# Fitting a minibinder to Vairimorpha D-aminoacyl-tRNA deacylase

The starting design is a 73-residue minibinder that rests a helix and a strand against its target, the D-aminoacyl-tRNA deacylase of Vairimorpha.

Target sequence: MRIVIQKVTNGKVLFKDEIIREINDGHIFYVGIAAEDTEEKLEEYKKWIIKFIEDTKQDALLLSQFTLFAQFNGKKPSFHNAKNNNEARKMFEKLVDEVKKNIKTKVESGLFGECLDIIYSSEAVETIYKDFNK

Starting design: MRTYEIRLLSEEDADEDDPADAFELEAPRIDPAALVSFARAFAEEHGIVFTRAEVLDTDDEERVRGEVHFRRL

The two are predicted to dock like this:
Amino acid sequence: MRIVIQKVTNGKVLFKDEIIREINDGHIFYVGIAAEDTEEKLEEYKKWIIKFIEDTKQDALLLSQFTLFAQFNGKKPSFHNAKNNNEARKMFEKLVDEVKKNIKTKVESGLFGECLDIIYSSEAVETIYKDFNK
Amino acid sequence: MRTYEIRLLSEEDADEDDPADAFELEAPRIDPAALVSFARAFAEEHGIVFTRAEVLDTDDEERVRGEVHFRRL
């Protein structure tokens, strides 16, 4: 898994120009499921995300982002290290379910495979990146 | 689809940021995750060391559309 974490004061998910999800003070978690990711590794990722949210005690918005596996061959990106769409959806939905079960603060998620607009406000410019498979 | 310029930058640039570490790509949008991912992937392919990245919209008077600063994990 690769993850990008953006601290926000507000985050909104829009689908077909309608707000379907909203968080306030918290973090947006952009999650990319790797081709090599297993159910066992998913348990580790779940625990890590839960600890992050418990330590901050703020809202969380989990979004699927396969572009986290961008690779360049010259000037053109490819994404072949991302897990295939069907398996990635199942693993992402399971991850979201397990995080929601273990977190008392607000946890929201995007719609896997849909074209979503993300609107957010942030006072911080710092972005956390983590590759769990390196 | 829009044309973006992604700039790879160092904290030690005391003068103007040198655009020598930059590339263009077409995408519908560049969110923070995409900016991090494309910057890291390009830097890995080309052996570039950087600490922050910027994205500029080259179709809108080169307006800065985003910036990320990496913290080590």

Every structure and outcome here is a prediction, with no binding measurement behind it.

The binder's first helix begins against the target's Val4, Tyr30 and Tyr120, passes the target's Thr67 and Leu68, and ends with several side chains around the target's Phe72. The binder's second strand also reaches that ring, while its fourth strand runs beside target residues Val125 to Ile128.

All replacements are in the binder. Each mutant is built from and compared with the reference, the best design so far.

## The helix face and the binder's tail

What happens with tryptophan in place of Phe23, lysine in place of Val36, valine in place of Ala41 and threonine in place of Glu45? Val36 touches the target's Val4 and Tyr129; the others meet its Phe72, and Ala41 also its Ala70. The set is predicted to be strongly deleterious, leaving no reliable binding pose. Burying a charge at position 36 is one plausible cause.

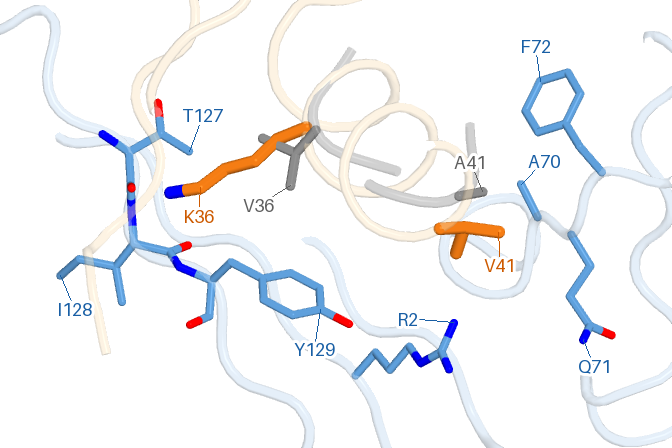
Valine in place of Ala41 and lysine in place of Val36, overlaid on the reference pose near target Phe72 and Tyr129, with old side chains gray, new ones orange and target residues blue. In every panel, a dashed line is a polar contact in that particular model; the text counts only contacts that most of the models share.

How about alanine in place of Ser37, glutamate in place of Phe38 and isoleucine in place of Leu73? Ser37 hydrogen-bonds to the target backbone at Thr67 and Leu68, Phe38 sits among target Ala70, Phe72, Pro77 and Phe79, and Leu73 touches target Ile128. The prediction is strongly deleterious, and the binder cannot be placed with confidence. Losing the hydroxyl and putting an acid into a nonpolar pocket could both contribute.

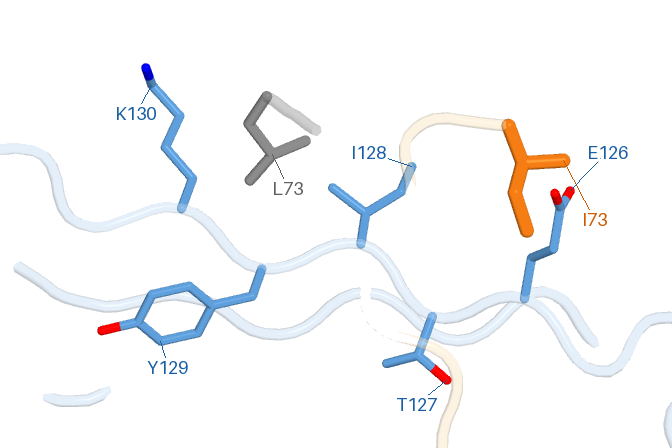
Isoleucine in place of Leu73, overlaid on the reference pose beside target Ile128 and Lys130.

What follows from asparagine in place of Asp31, glutamate in place of Arg72 and valine in place of Leu73? Asp31 hydrogen-bonds to target Gln65, Arg72 has no steady partner, and Leu73 rests on target Ile128. This mutant is predicted to be beneficial and becomes the reference. Asn31 keeps the hydrogen bond and adds target Tyr30, while Glu72 touches target Tyr129 and forms a salt bridge with target Lys134. Val73 meets the target's Ile128 and Lys130 and pairs backbone to backbone with its Tyr129. Longer strand pairing and better charge matching may share the credit.

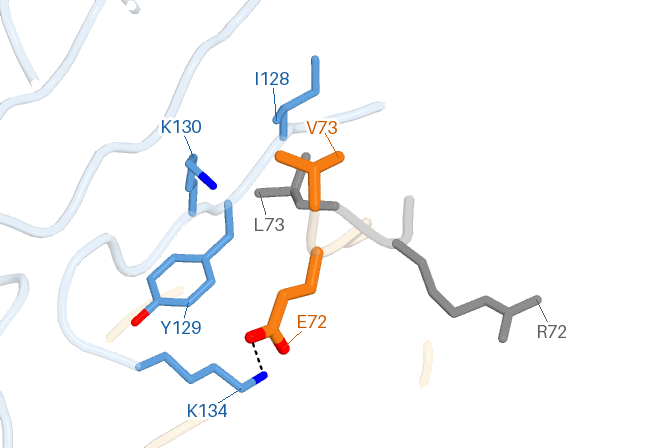
Valine in place of Leu73 and glutamate in place of Arg72, with target Ile128, Tyr129, Lys130 and Lys134.

How does the binder fare with leucine in place of both Arg29 and Arg40, arginine in place of Glu45 and glutamine in place of Arg71? Arg29 now only grazes target Cys115 to Asp117, Arg40 hydrogen-bonds to target Tyr129, and Glu45 touches target Phe72. Arg71 makes a salt bridge to target Glu126 and backbone bonds to target Thr127 and Tyr129. Together the replacements are predicted to be strongly deleterious, with no dependable pose. Removing Arg71's salt bridge is one suspect.

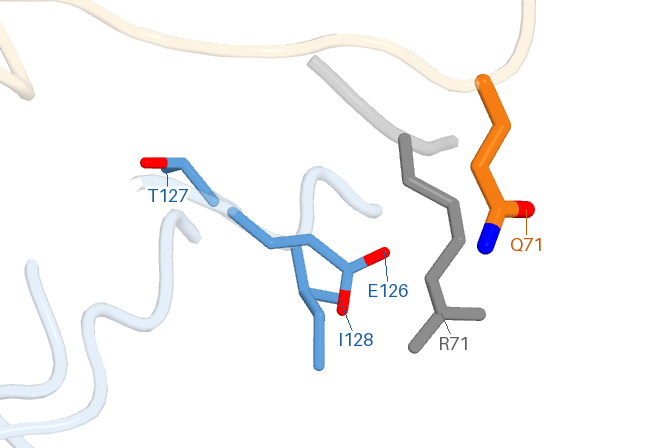
Glutamine in place of Arg71, overlaid on the reference pose beside target Glu126, Thr127 and Ile128.

What of valine in place of Ala33, glutamine in place of Arg40 and leucine in place of Val68? Ala33 nestles among target Val4, Tyr30 and Leu68, Arg40 lies on target Tyr129, and Val68 on target Thr127. The predicted effect is strongly deleterious, and no convincing complex forms. A branched side chain may be too large for the space around position 33, though it is not tested alone.

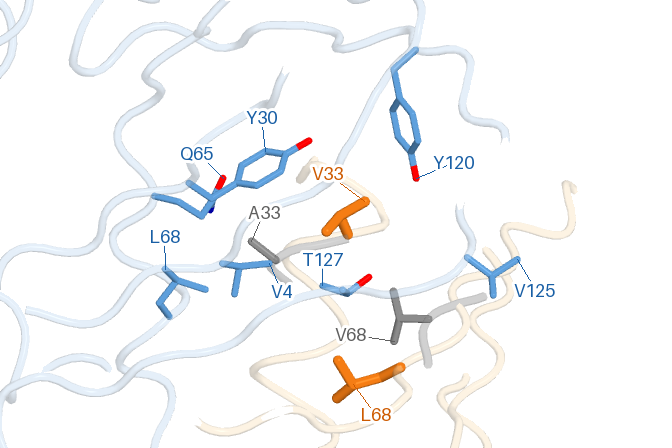
Valine in place of Ala33 and leucine in place of Val68, with target Val4, Tyr30, Leu68 and Thr127.

What do aspartate in place of Arg29 and methionine in place of Ser37 do? Arg29 skims the target loop carrying Asp117, and Ser37 bonds to the target backbone at Thr67 and Leu68. The pair is predicted to be strongly deleterious, leaving the binder's placement uncertain. Methionine is bulkier than serine and lacks its hydroxyl, which probably matters so close to a backbone; the aspartate may also repel target Asp117.

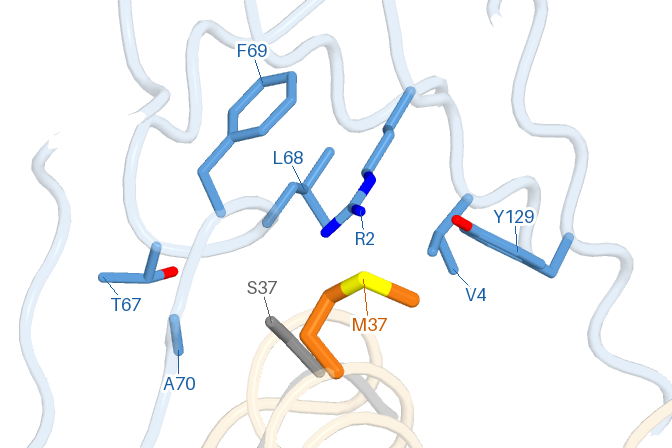
Methionine in place of Ser37, with target Thr67, Leu68, Phe69 and Ala70.

## Around the target's Tyr129 and Phe72

What comes of lysine in place of both Arg40 and Glu45, with alanine in place of Val73? Arg40 bonds to target Tyr129 near the like-charged target Arg2, Glu45 touches target Phe72, and Val73 meets target Ile128 and Lys130. The mutant is predicted to be neutral, so the reference stays. Each lysine keeps its aromatic neighbor, and Ala73 loses target Ile128 but hydrogen-bonds through backbone to target Tyr129 and Lys130. This suggests that packing at 40 and 45, and backbone pairing at 73, matter more than the exact side chain.

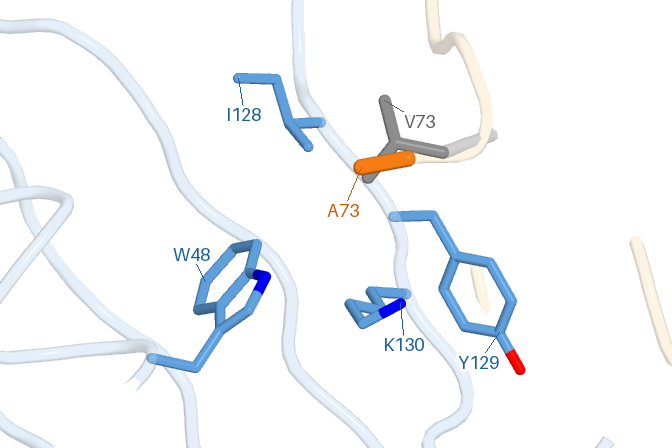
Alanine in place of Val73, with target Trp48, Ile128, Tyr129 and Lys130.

What does leucine in place of Phe70 do on its own? The ring makes only glancing contact with target Thr127 and Tyr129. This replacement is predicted to be beneficial and is carried forward. Leucine touches the same residues just as lightly, but the binder's Ser37 gains a hydrogen bond to the backbone of target Ala70. The local contacts do not explain the gain; perhaps a smaller side chain lets the helix settle.

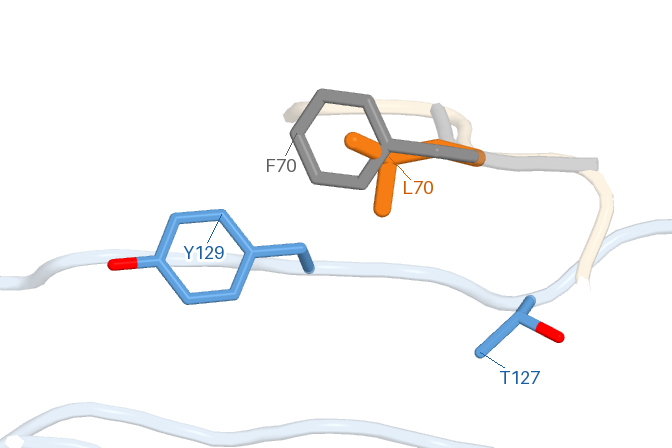
Leucine in place of Phe70, with target Thr127 and Tyr129.

How do valine in place of Leu25, serine in place of Ala34, tyrosine in place of Phe38 and leucine in place of Arg40 combine? Leu25 brushes target Phe72, and Ala34 target Gln65 and Thr67. Phe38 fills its nonpolar pocket, while Arg40 bonds to target Tyr129 near target Arg2 and Lys134. The combination is predicted to be beneficial, giving a new reference.

Val25 now rests against target Phe72 and Pro77, Ser34 remains marginal, Tyr38 keeps the pocket, and Leu40 covers target Tyr129. The binder's Glu24 gains a salt bridge, and its Glu26 a backbone bond, with target Lys75, although Ala41 slips from target Ala70 and Phe42 from target Phe72. Reduced charge repulsion and a better-seated second strand are likely contributors. Leu40 also appeared in a deleterious mutant, a reminder that a group's outcome need not apply to each member.

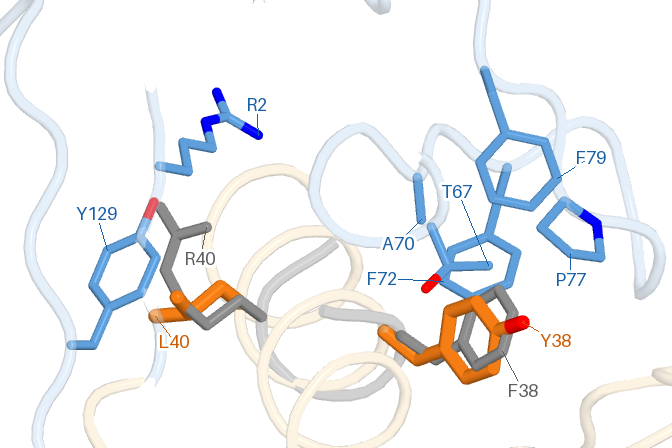
Tyrosine in place of Phe38 and leucine in place of Arg40, with target Arg2, Phe72, Pro77, Phe79 and Tyr129.

What about valine in place of Ala41, this time alone? The alanine lies against target Phe72. The change is predicted to be deleterious. Valine keeps that contact and some packing appears elsewhere, but the binder's Phe23 leaves the ring, Ser37 loses its bond to target Ala70, and Arg71 its backbone bond to target Tyr129. The extra bulk seems to nudge the binder out of position.

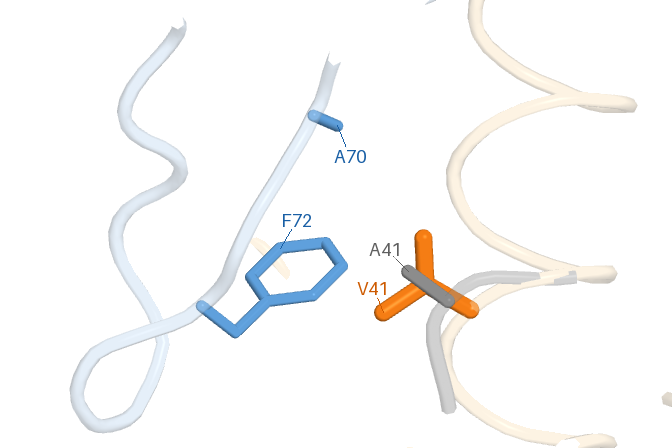
Valine in place of Ala41, with target Ala70 and Phe72.

## The strands flanking the helix

What results from alanine in place of Val25 and glutamine in place of both Leu70 and Arg71? Val25 touches target Phe72 and Pro77, Leu70 now rests on target Tyr129, and Arg71 pairs with the target strand and its Glu126. A strongly deleterious effect is predicted, with no trustworthy pose. Both mutants carrying Gln71 fare poorly, which hints at the salt bridge, but lost nonpolar packing could equally be responsible here.

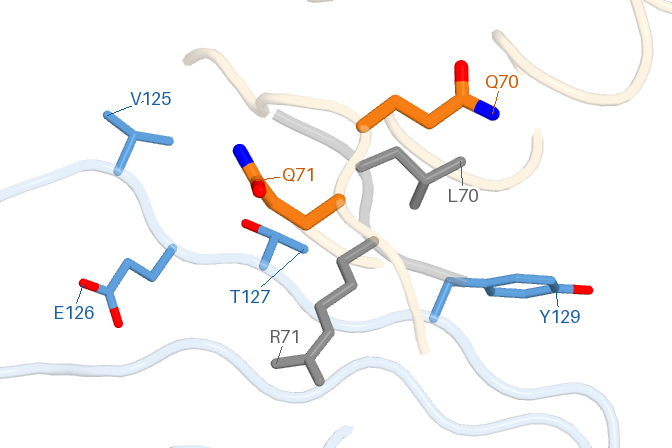
Glutamine in place of both Arg71 and Leu70, with target Glu126, Thr127 and Tyr129.

And aspartate in place of Glu24, alanine in place of Val25 and proline in place of Val73? Glu24 forms a salt bridge with target Lys75, Val25 spans target Phe72 and Pro77, and Val73 pairs with the backbone of target Tyr129. These are predicted to be strongly deleterious. Asp24 keeps the bridge, but Ala25 no longer reaches target Pro77. Pro73 adds target Trp48, yet both it and Arg71 lose their backbone bonds to target Tyr129. Proline has no amide hydrogen to donate, so it probably frays the strand pairing.

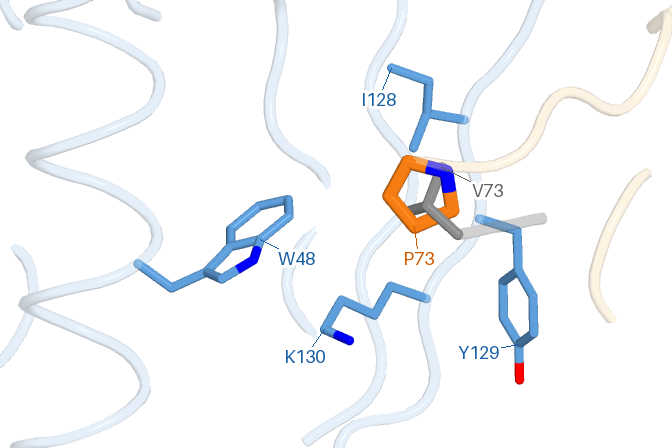
Proline in place of Val73, with target Trp48, Ile128, Tyr129 and Lys130.

What is the effect of valine in place of Ala27? This second-strand alanine has no lasting contact with the target. The prediction is neutral, and the replacement is not kept. Val27 reaches target Pro77 while the binder's Val25 lets go of it, apparently an even trade.

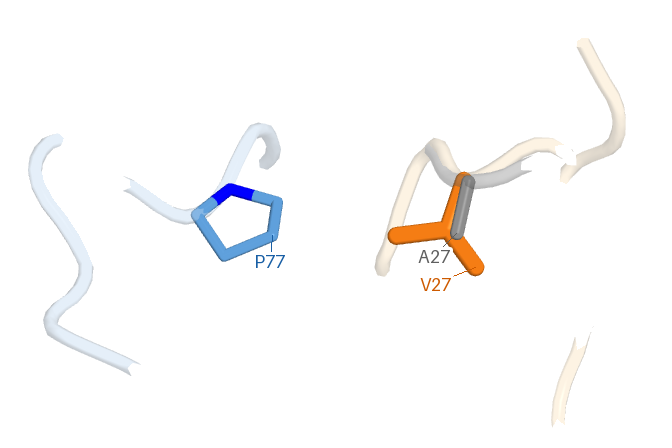
Valine in place of Ala27, with target Pro77.

How does the design respond to tryptophan in place of Phe23, tyrosine in place of Glu26, phenylalanine in place of Pro32 and serine in place of Glu72? In that order, the old residues touch the target's Phe72; Lys75 and Lys76; Tyr30 and Tyr120; and Tyr129. The mutant is predicted to be strongly deleterious. Trp23 loses its partner and Ser72 nearly does, while Tyr26 keeps a backbone bond to target Lys75. Phe32 spreads over target Val4, Gln6, Tyr30 and Thr127, but Ser37 loses its bond to target Ala70. The large rings may displace the binder even while adding contacts.

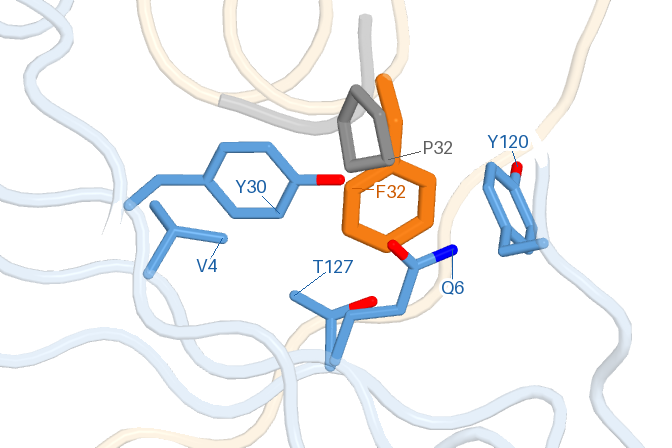
Phenylalanine in place of Pro32, with target Val4, Gln6, Tyr30, Tyr120 and Thr127.

## From the leading loop along the helix

What happens with serine in place of Arg29, glutamine in place of Val68 and aspartate in place of His69? In this reference Arg29 forms a salt bridge with target Asp117, while Val68 and His69 lie along target Thr127 and Val125. The set is predicted to be deleterious. Ser29 loses touch with the target, although Gln68 gains a hydrogen bond to target Thr127 and Asp69 a backbone bond to target Val125. New polar bonds must compete with water and may not repay the lost bridge.

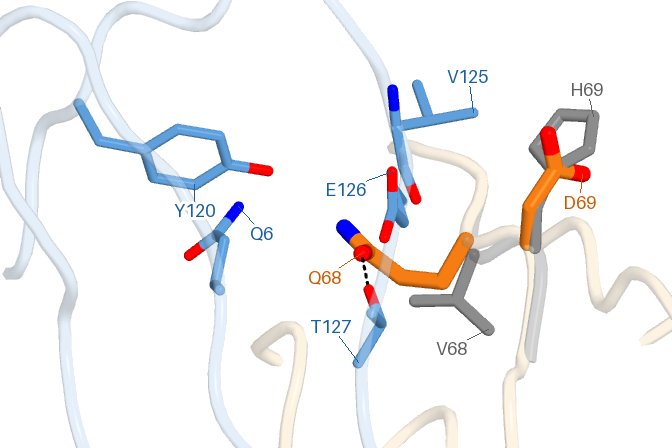
Aspartate in place of His69 and glutamine in place of Val68, with target Val125, Glu126 and Thr127.

How about leucine in place of Arg29 with proline in place of Asn31? These loop residues bond to target Asp117 and Gln65, respectively. The predicted outcome is strongly deleterious. Both bonds vanish, the binder's Pro32 leaves target Tyr30, and Ala33 leaves target Leu68. The loop's polar links probably help seat the start of the helix.

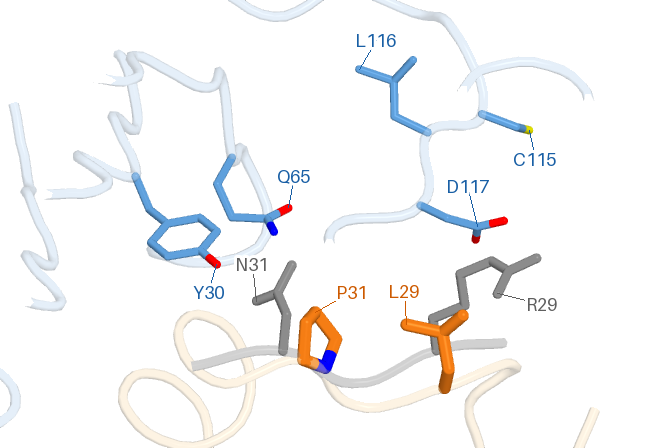
Leucine in place of Arg29 and proline in place of Asn31, with target Tyr30, Gln65 and Asp117.

What do histidine in place of Phe42 and leucine in place of Val64 bring? Phe42 only skims target Phe72, and Val64, on the fourth strand, has no steady target partner. The pair is predicted to be beneficial and enters the reference. His42 settles against target Phe72, while Leu64 still lacks a partner. The smaller ring may fit better, but an effect of Leu64 within the binder cannot be excluded.

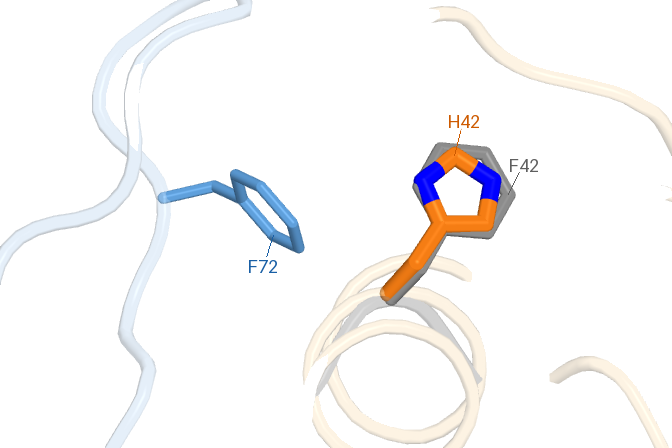
Histidine in place of Phe42, with target Phe72.

What follows from phenylalanine in place of Ala33? The alanine now sits among target Tyr30, Gln65 and Leu68. This single replacement is predicted to be strongly deleterious. The ring touches target Val4 and Tyr30, but the binder's Asn31 loses its bond to target Gln65, Pro32 parts from target Tyr30, and Val25 from target Pro77. Like the earlier mutant with valine here, this suggests there is room only for a small residue.

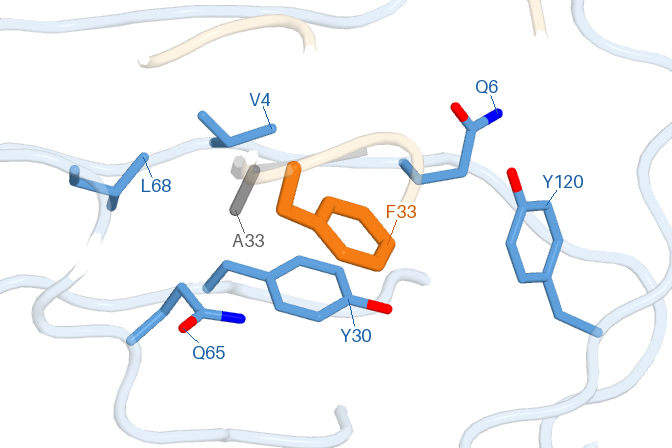
Phenylalanine in place of Ala33, with target Val4, Tyr30, Gln65 and Leu68.

What of aspartate in place of both Glu26 and Glu72, isoleucine in place of Val36 and alanine in place of His42? Glu26 lies on target Lys75, Glu72 on target Tyr129, Val36 on target Val4 and Tyr129, and His42 on target Phe72. Together they are predicted to be strongly deleterious. Ile36 keeps its partners, but Asp26 retains only its backbone bond, Asp72 disengages, and Ala42 hardly reaches the ring. Contacts shift along the second strand, and Ser37 loses its bond to target Leu68. Shortening several side chains at once plausibly removes too much packing.

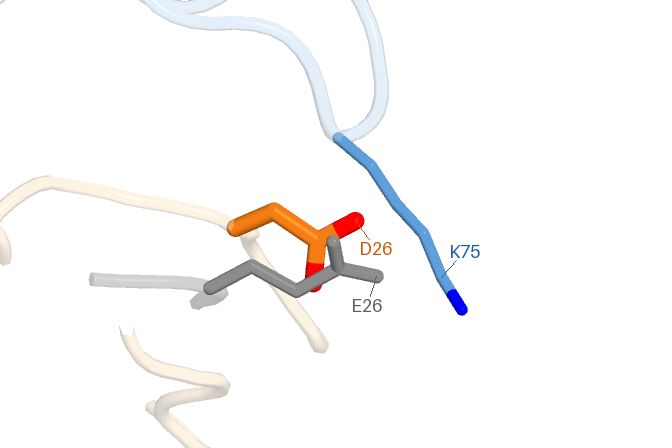
Aspartate in place of Glu26, with target Lys75.

## The whole interface

The best design is the reference that gained His42 and Leu64. It also carries Val25, Asn31, Ser34, Tyr38, Leu40, Leu70, Glu72 and Val73, and the full set is predicted to be strongly beneficial relative to the start, with a confidently modelled interface.

Final design: MRTYEIRLLSEEDADEDDPADAFEVEAPRINPASLVSYALAHAEEHGIVFTRAEVLDTDDEERLRGEVHLREV

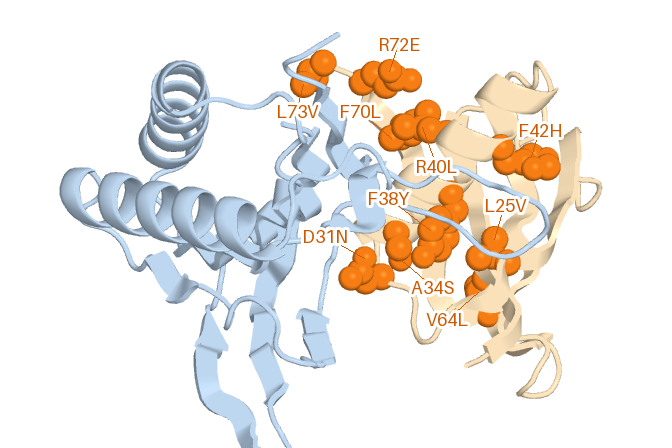
The final complex, with the target pale blue, the binder pale orange and side chains that differ from the start as orange spheres.

On the binder's helix, the predictions favor alanine at 33 and 41, where single replacements argue against added bulk. The other preferences rest mostly on grouped replacements and are less certain: serine at 37 to bond with the target backbone, an aromatic ring at 38 for the pocket beside target Phe72, histidine at 42 against that same residue, and nonpolar proline, valine and leucine at 32, 36 and 40.

Beside the helix, they favor a fourth strand that pairs with target Val125 to Tyr129, with leucine rather than phenylalanine at 70, glutamate at 72, and valine or alanine at 73. The second strand offers Phe23 and Val25 to the target's nonpolar patch at Phe72 and Pro77. Around the rim, binder Glu24, Arg29 and Arg71 match the charges of target Lys75, Asp117 and Glu126, and binder Asn31 hydrogen-bonds to target Gln65.

The predictions disfavor bulk where the helix lies close to the target, charges at the nonpolar positions 36 and 38, proline where a hydrogen bond is needed, and removal of the rim's salt bridges.